# Editing a minibinder against tail completion protein gp17

The target was tail completion protein gp17 from Hyphomicrobiales.

Target sequence: MRALSDALYARMAEDSALTALLGEWQGNPSIITFRPVPDDAERPIILASTTVSDVDRDITNARGRQVVRDIAIYGRADSQFDAVEIAAERVRALFHRRPLTVAGFRVIVVTATGPILAPTDPDETGRIITLTIRMDEQP

Starting binder sequence: QESSSSSSFSSLEERLAMLRRLKAVLEKNGVDFDFEEQIKKVETEDDYDALSDKGLEAIAEKKKAQ

Predicted structure:
Amino acid sequence: MRALSDALYARMAEDSALTALLGEWQGNPSIITFRPVPDDAERPIILASTTVSDVDRDITNARGRQVVRDIAIYGRADSQFDAVEIAAERVRALFHRRPLTVAGFRVIVVTATGPILAPTDPDETGRIITLTIRMDEQP
Amino acid sequence: QESSSSSSFSSLEERLAMLRRLKAVLEKNGVDFDFEEQIKKVETEDDYDALSDKGLEAIAEKKKAQ
Repeated sequence: MRALSDALYARMAEDSALTALLGEWQGNPSIITFRPVPDDAERPIILASTTVSDVDRDITNARGRQVVRDIAIYGRADSQFDAVEIAAERVRALFHRRPLTVAGFRVIVVTATGPILAPTDPDETGRIITLTIRMDEQP
Repeated sequence: QESSSSSSFSSLEERLAMLRRLKAVLEKNGVDFDFEEQIKKVETEDDYDALSDKGLEAIAEKKKAQ
């Protein structure tokens, strides 16, 4: 699902309102769609590499998919709590019922739920937005 | 931007609370902005969207200047 990861990255990275809240990694916003997570990525950081589920939803004449992805936002508990909460709400707004371009697919709908608390170490704060993406493979 | 990208919040009180959190973020980023007076003027979802965007753009401009 590299095409989906690229689309998630592009949508978030192009939004100056969101990236203003984030740290940087190698001259780019700290938005990581791959593993392992770089040790030197500055917080607040978005981790968008987690697929919760990826199931076929075939219909007549189309190979459909429903993909559930988590977008996790982490920051320092002592100084970045508000930035993480604002970033999580912005991520929700960027995706919920908004168009998304995914190469090789026709995206039917994107819905977002959350933010909910993320499991963290005691010195971190975290929020998770869960995206549900319904799309068909293009012929 | 169209209002279709607007708030996930259900009430004015929730919007105002988030604007106060944004104020704290502005202060931590050294953005000297009379945000408190503008928060008092927020009544509609469009007012919230405009002020939120203004605050976030101020942070973005400060980061670009560095």

Every structure and outcome here was computed, and none comes from a binding measurement.

## The binder's first and third helices

The first variant made A24E and V25H in the binder's helix 1. The starting design, the initial reference, had no reliable placement on the target, so neither old residue had assignable contacts. The pair was predicted to reduce affinity. The variant could not be placed either, leaving no contacts to explain the decline.

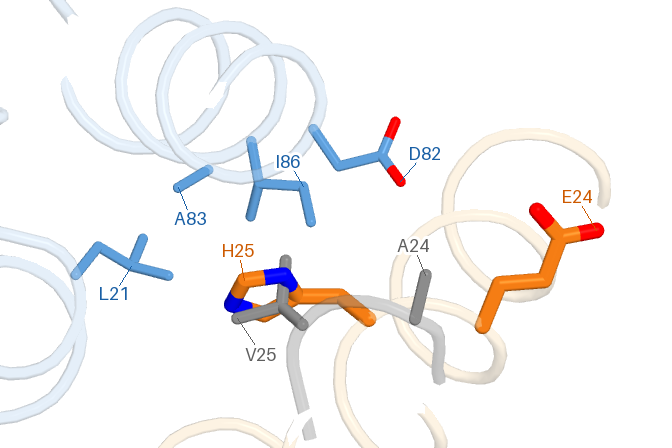
A24E and V25H near target Leu21, Asp82, Ala83 and Ile86, with old side chains in gray, new ones in orange and target residues in blue. Here and below, any dashes link polar atoms that lie close in one sampled model; some don't hold up in repeat predictions, and the text doesn't count them.

L22P in helix 1 came with I59K in helix 3, again replacing residues without known partners. This variant showed reduced predicted binding and found no settled pose. Proline may have disrupted the helix, though the lysine could also have contributed.

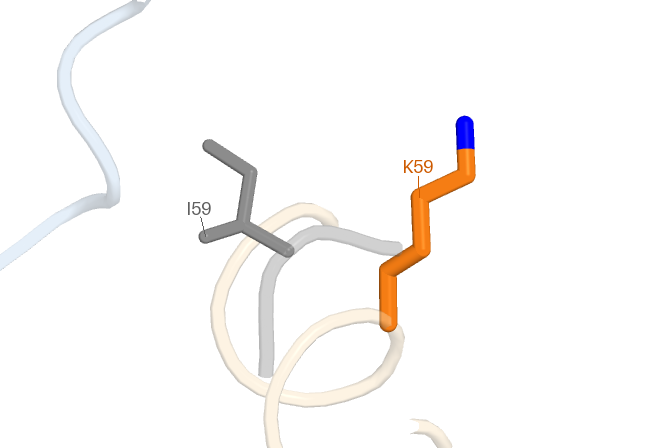
I59K, with the old binder laid onto the new pose and no target residue close enough to draw.

S8G changed the binder's N-terminal loop and E57A its helix 3, where contacts were likewise undefined. Together they gave no real shift in predicted binding. The pose stayed uncertain, and the starting design remained the reference.

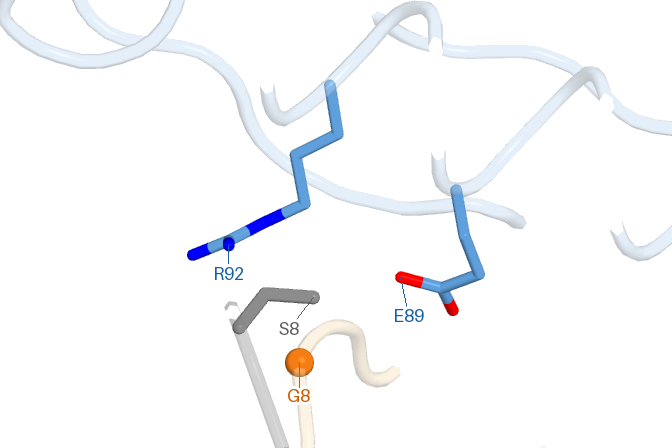
S8G, shown with target Glu89 and Arg92.

I59L replaced the still unplaced Ile59 with its isomer. Predicted binding after this edit was greatly improved. The binder now took up a definite pose, with Leu59 against target Ala20 and Leu21. Leucine branches farther from the backbone than isoleucine and is more comfortable in a helix, so it probably fitted this nonpolar patch better. The variant became the reference.

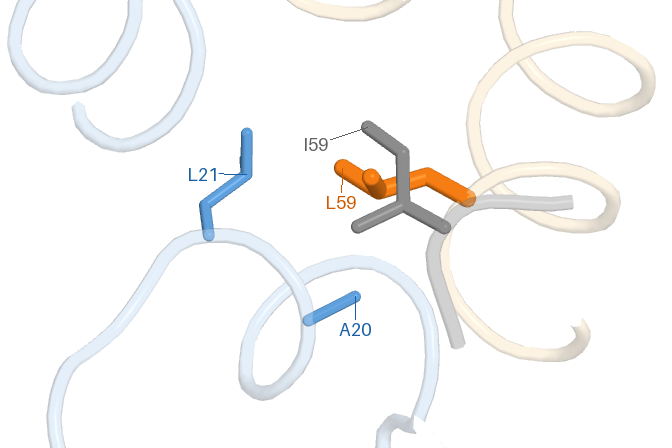
I59L beside target Ala20 and Leu21.

V25A and L59D altered binder Val25, which rested on target Asp82, Ala83 and Ile86, and Leu59, on target Ala20 and Leu21. The combination was computed to be strongly affinity-reducing, and the defined pose was lost. Alanine offers less packing surface and aspartate brings charge to a nonpolar patch, so either could have been responsible.

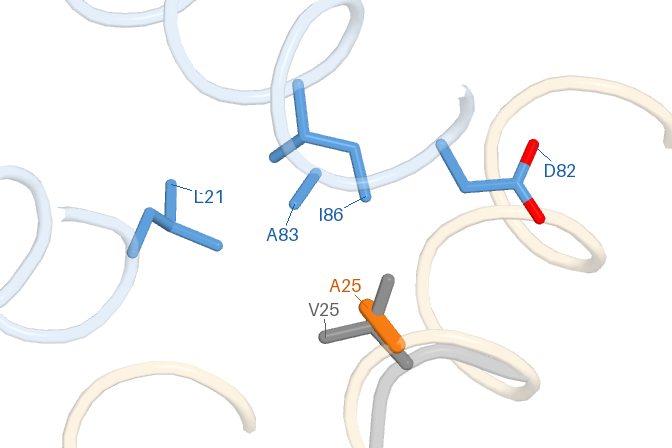
V25A, with the variant laid onto the earlier design's pose, near target Leu21, Asp82, Ala83 and Ile86.

## The N-terminal loop and helix 1

S10L replaced a binder loop serine that had no lasting target contact. The variant showed reduced binding in the prediction. Leu10 only grazed target Glu89, and the pose shifted. Binder Phe9, Met18 and Arg21 gained packing on target Arg92, Glu89 and Glu85, respectively, but binder Ser8 lost its hydrogen bonding to Glu89 and Ser6 left target Ala93. In this version of the loop, the new packing apparently did not repay those losses.

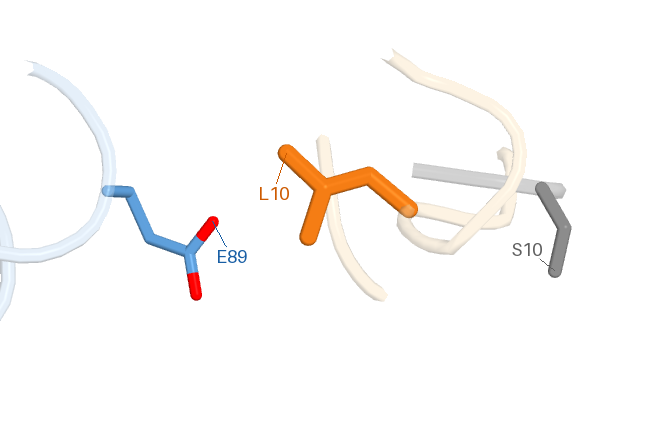
S10L near target Glu89, with the old binder laid onto the new pose.

S4E put an acid in place of binder Ser4, also without a steady partner. The result was essentially no shift in expected binding. Glu4 brushed target Arg97, probably too lightly for the opposite charges to matter, and the edit was not kept.

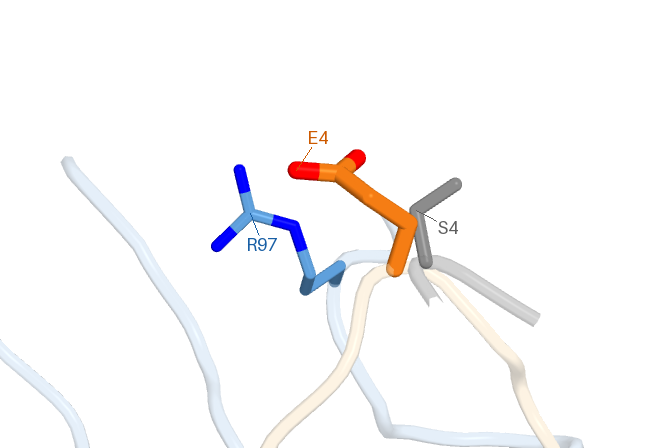
S4E, shown with target Arg97.

E2P replaced binder Glu2, which stayed clear of the target near the start of the chain. Modelled binding afterward was about unchanged. Pro2 made no persistent contact either, suggesting that this position lay outside the interface. The reference stood.

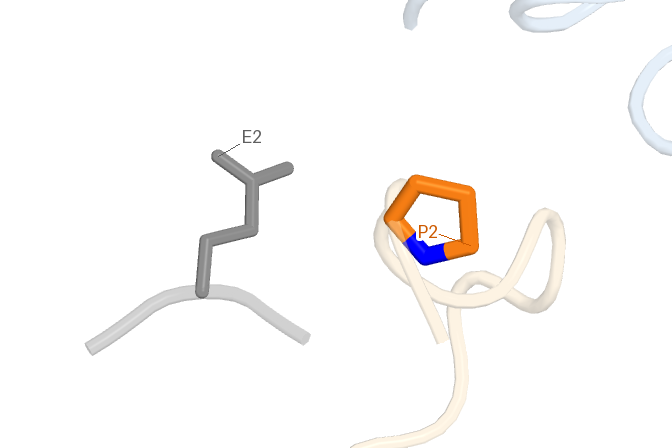
E2P, with the old binder laid onto the new pose and no target residue within drawing range.

S6G and F9H changed binder Ser6, which lay against target Ala93, and Phe9, which lay against target Glu89. This was a predicted affinity-reducing change. Neither new residue held a contact, and binder Ser8 let go of target Glu89 and Arg92, although binder Met18 gained packing on Glu89. The loop seemed to have come loose, perhaps helped by glycine's flexibility, but the edits could not be judged separately.

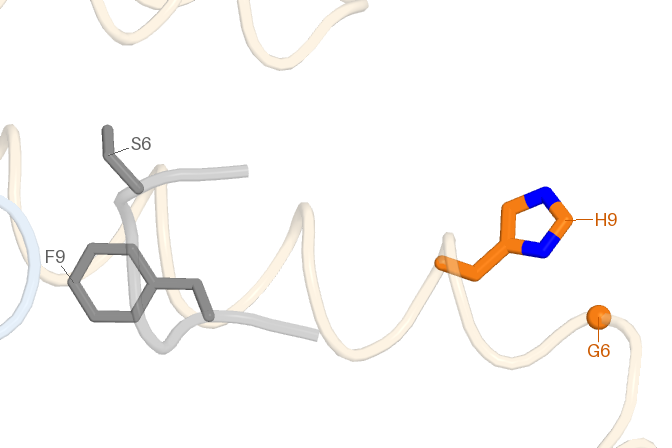
S6G and F9H, with the old binder laid onto the new pose and no target residue near enough to show.

S6D changed the same serine on target Ala93, while V25Y enlarged the binder valine on target Asp82, Ala83 and Ile86. The variant showed weaker computed binding. Asp6 found no partner, and Tyr25 kept Ala83 and Ile86 but exchanged Asp82 for target Leu21. The pose moved, giving binder Glu45 a salt bridge to target Arg92 while binder Ser8 lost Glu89 and Arg92. The bulky ring may have displaced the binder, or the aspartate may have unsettled the loop.

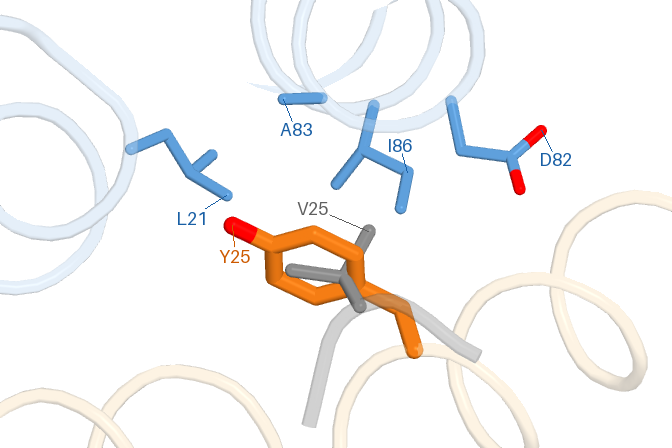
V25Y among target Leu21, Asp82, Ala83 and Ile86.

S8P removed a binder serine that hydrogen-bonded to target Glu89 through both backbone and side chain and packed on target Arg92. What followed was a decline in predicted binding. Pro8 had no stable contact, binder Ser6 left target Ala93 and binder Ala60 left target Ser16, while binder Arg21 picked up target Phe81. Proline has neither an amide hydrogen nor a hydroxyl to donate, which likely cost the loop its hold on Glu89.

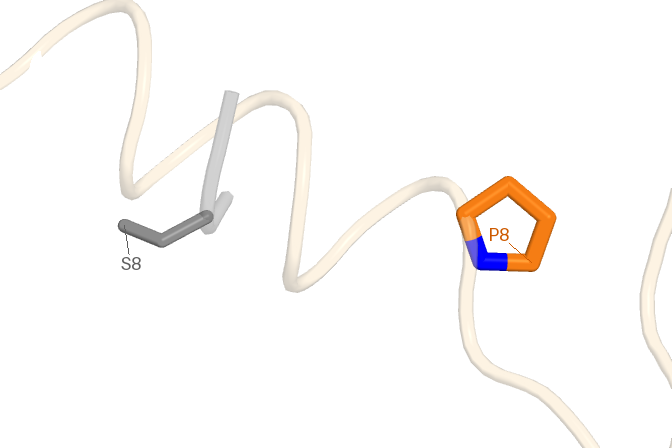
S8P, with the old binder laid onto the new pose and no target residue close enough to appear.

S4H changed the uncontacted binder Ser4, and K28F changed a helix 1 lysine that hydrogen-bonded to the backbone of Ser79 in a target loop. Predicted binding after these edits was reduced. His4 stayed free and Phe28 merely skimmed Ser79. Binder Ser6 also lost target Ala93, and Ser8 its backbone bond to target Glu89. Phenylalanine's inability to replace the lysine's hydrogen bond was a plausible cause, though it was not tested alone.

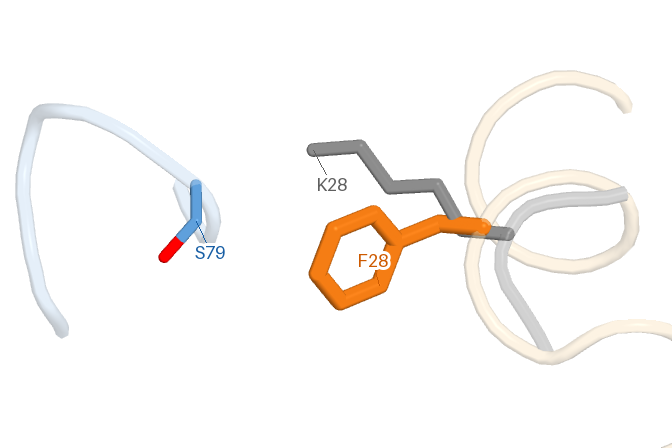
K28F beside target Ser79.

## Helix 3 and the loop

A60F and K63S both lay in helix 3. Binder Ala60 sat against target Ser16, and Lys63 packed on target Ala20 and hydrogen-bonded to its backbone. The pair was predicted to lower affinity sharply, and the binder could no longer be placed reliably. Phenylalanine may have been too large for the space, and serine was probably too short to reach as lysine had.

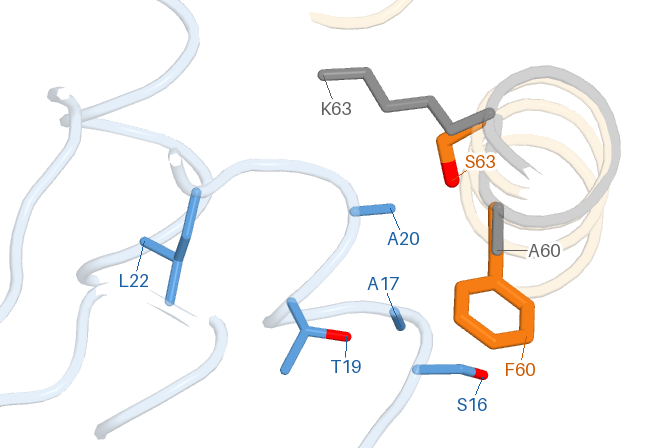
A60F and K63S, with the variant laid onto the earlier design's pose, near target Ser16, Ala17, Thr19, Ala20 and Leu22.

F9H and S10L were then combined, replacing the binder phenylalanine on target Glu89 and its unengaged neighbor. This variant showed greatly improved predicted binding. His9 hydrogen-bonded to target Glu89 and Arg92 and packed on Arg92, while Leu10 packed on Glu89. Binder Ser8 gave up its contacts, but binder Met18 gained target Glu89, and Arg21 gained target Glu85 and Ile86.

S10L alone had fared worse, as had F9H alongside S6G, so the two edits may have depended on each other. Histidine can both donate and accept hydrogen bonds, which suits an adjacent acid and base, and leucine may have held it in position. This variant became the reference.

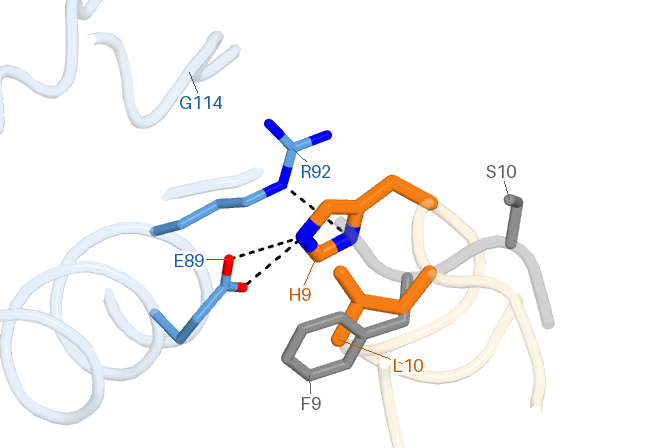
F9H and S10L with target Glu89, Arg92 and Gly114.

A60N on its own replaced the small binder side chain against target Ser16. It brought a decline in modelled binding. Asn60 made only glancing contact with target Ser16 and Ala20. Together with the earlier phenylalanine variant, this suggested that the helices approached too closely here to welcome a larger residue.

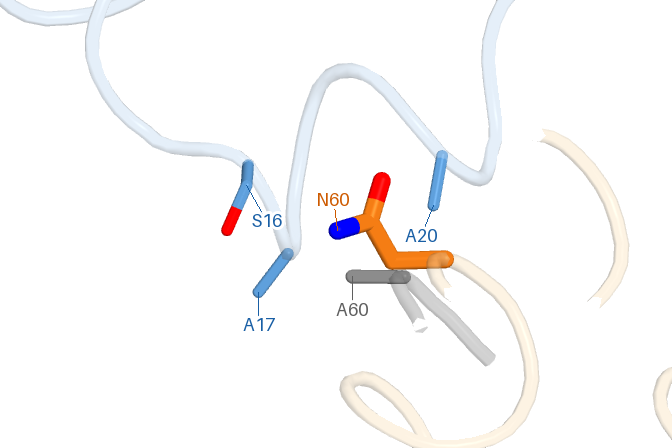
A60N near target Ser16, Ala17 and Ala20.

## The middle of helix 1

A17G and A24R replaced binder Ala17, which had no regular target contact, and Ala24, which just reached target Asp82. Binding afterward was predicted to be improved. Arg24 formed a salt bridge with Asp82, while Gly17 stayed out of contact. The long, positive side chain reaching an acid was the likelier explanation, and would fit the poor showing of the earlier variant carrying A24E, but neither edit was isolated. Both passed into the new reference.

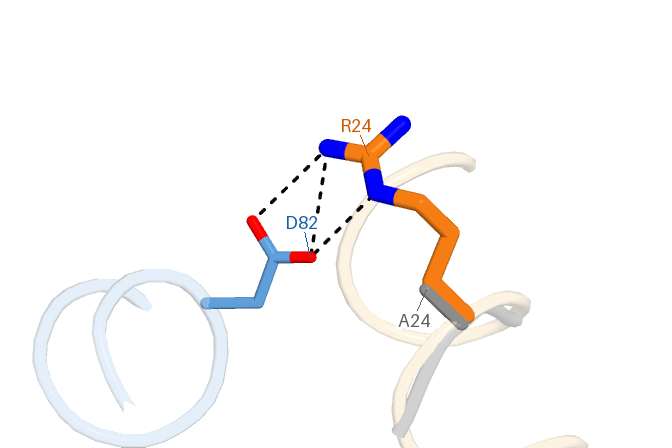
A24R beside target Asp82.

M18L and R21M came next. Binder Met18 packed on target Glu85, Ile86 and Glu89, while Arg21 packed on target Phe81, Asp82, Glu85 and Ile86 and formed a salt bridge with Asp82. The change was roughly affinity-neutral in the prediction. Leu18 lost Ile86, and Met21 lost Phe81 and the salt bridge, but the rest of their packing survived. That packing may have mattered more than the charge, particularly with binder Arg24 available to Asp82. The reference was retained.

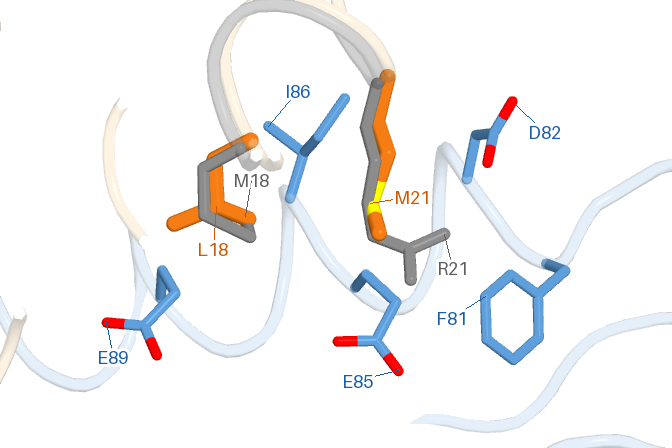
M18L and R21M with target Phe81, Asp82, Glu85, Ile86 and Glu89.

R21K changed that same arginine, and L59P changed the binder leucine on target Ala20 and Leu21. The variant showed greatly reduced predicted binding and had no dependable pose. Lysine preserved the charge, so proline was the stronger suspect, since it could both distort helix 3 and remove the leucine's packing. The pairing left that unproven.

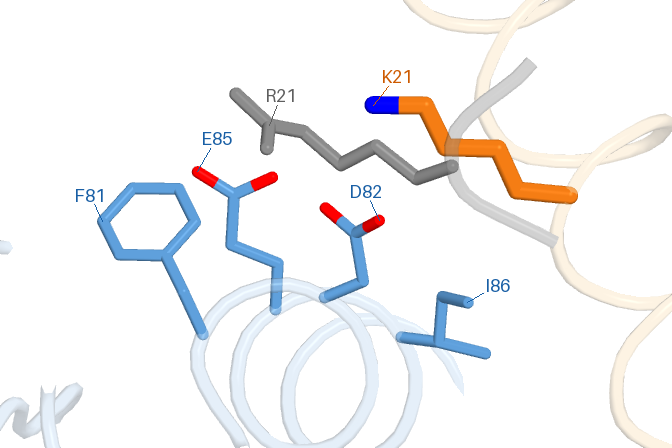
R21K, shown with target Phe81, Asp82, Glu85 and Ile86.

## The whole interface

The best design carried F9H, S10L, A17G, A24R and I59L. It had a confidently modelled interface and was predicted to bind far better than the start.

Final binder sequence: QESSSSSSHLSLEERLGMLRRLKRVLEKNGVDFDFEEQIKKVETEDDYDALSDKGLEALAEKKKAQ

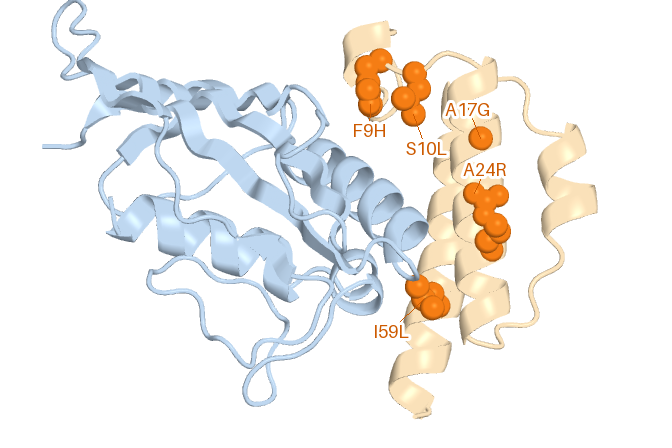
The whole final complex, with the target in pale blue, the binder in pale orange and side chains that differ from the start as orange spheres.

The predictions favored a binder that covered two helical stretches of the target. At target Ala20 and Leu21 they favored leucine at binder position 59, the only edit shown to help on its own. Around it, binder Leu56 packed on target Ala17 and Leu21, a small Ala60 fitted against target Ser16, and Lys63 reached the backbone of target Ala20.

Along the other stretch, the favored arrangement put binder Met18, Leu22 and Val25 around target Ile86, with a long side chain at position 21 that apparently did not need a charge. Polar partners bordered this packing: binder Arg24 for target Asp82, Lys28 for the backbone of target Ser79, and Asp53 for target Arg90, although the last was never varied. At target Glu89 and Arg92, the models preferred a hydrogen-bonding His9 together with a nonpolar Leu10.

The predictions argued against enlarging binder position 60 and against loop edits that gave up Glu89 hydrogen bonding without replacing it. With less certainty, because the edits came in pairs, they also disfavored charge at position 59, proline in the contacting helices, resizing Val25, and losing Lys28 or Lys63.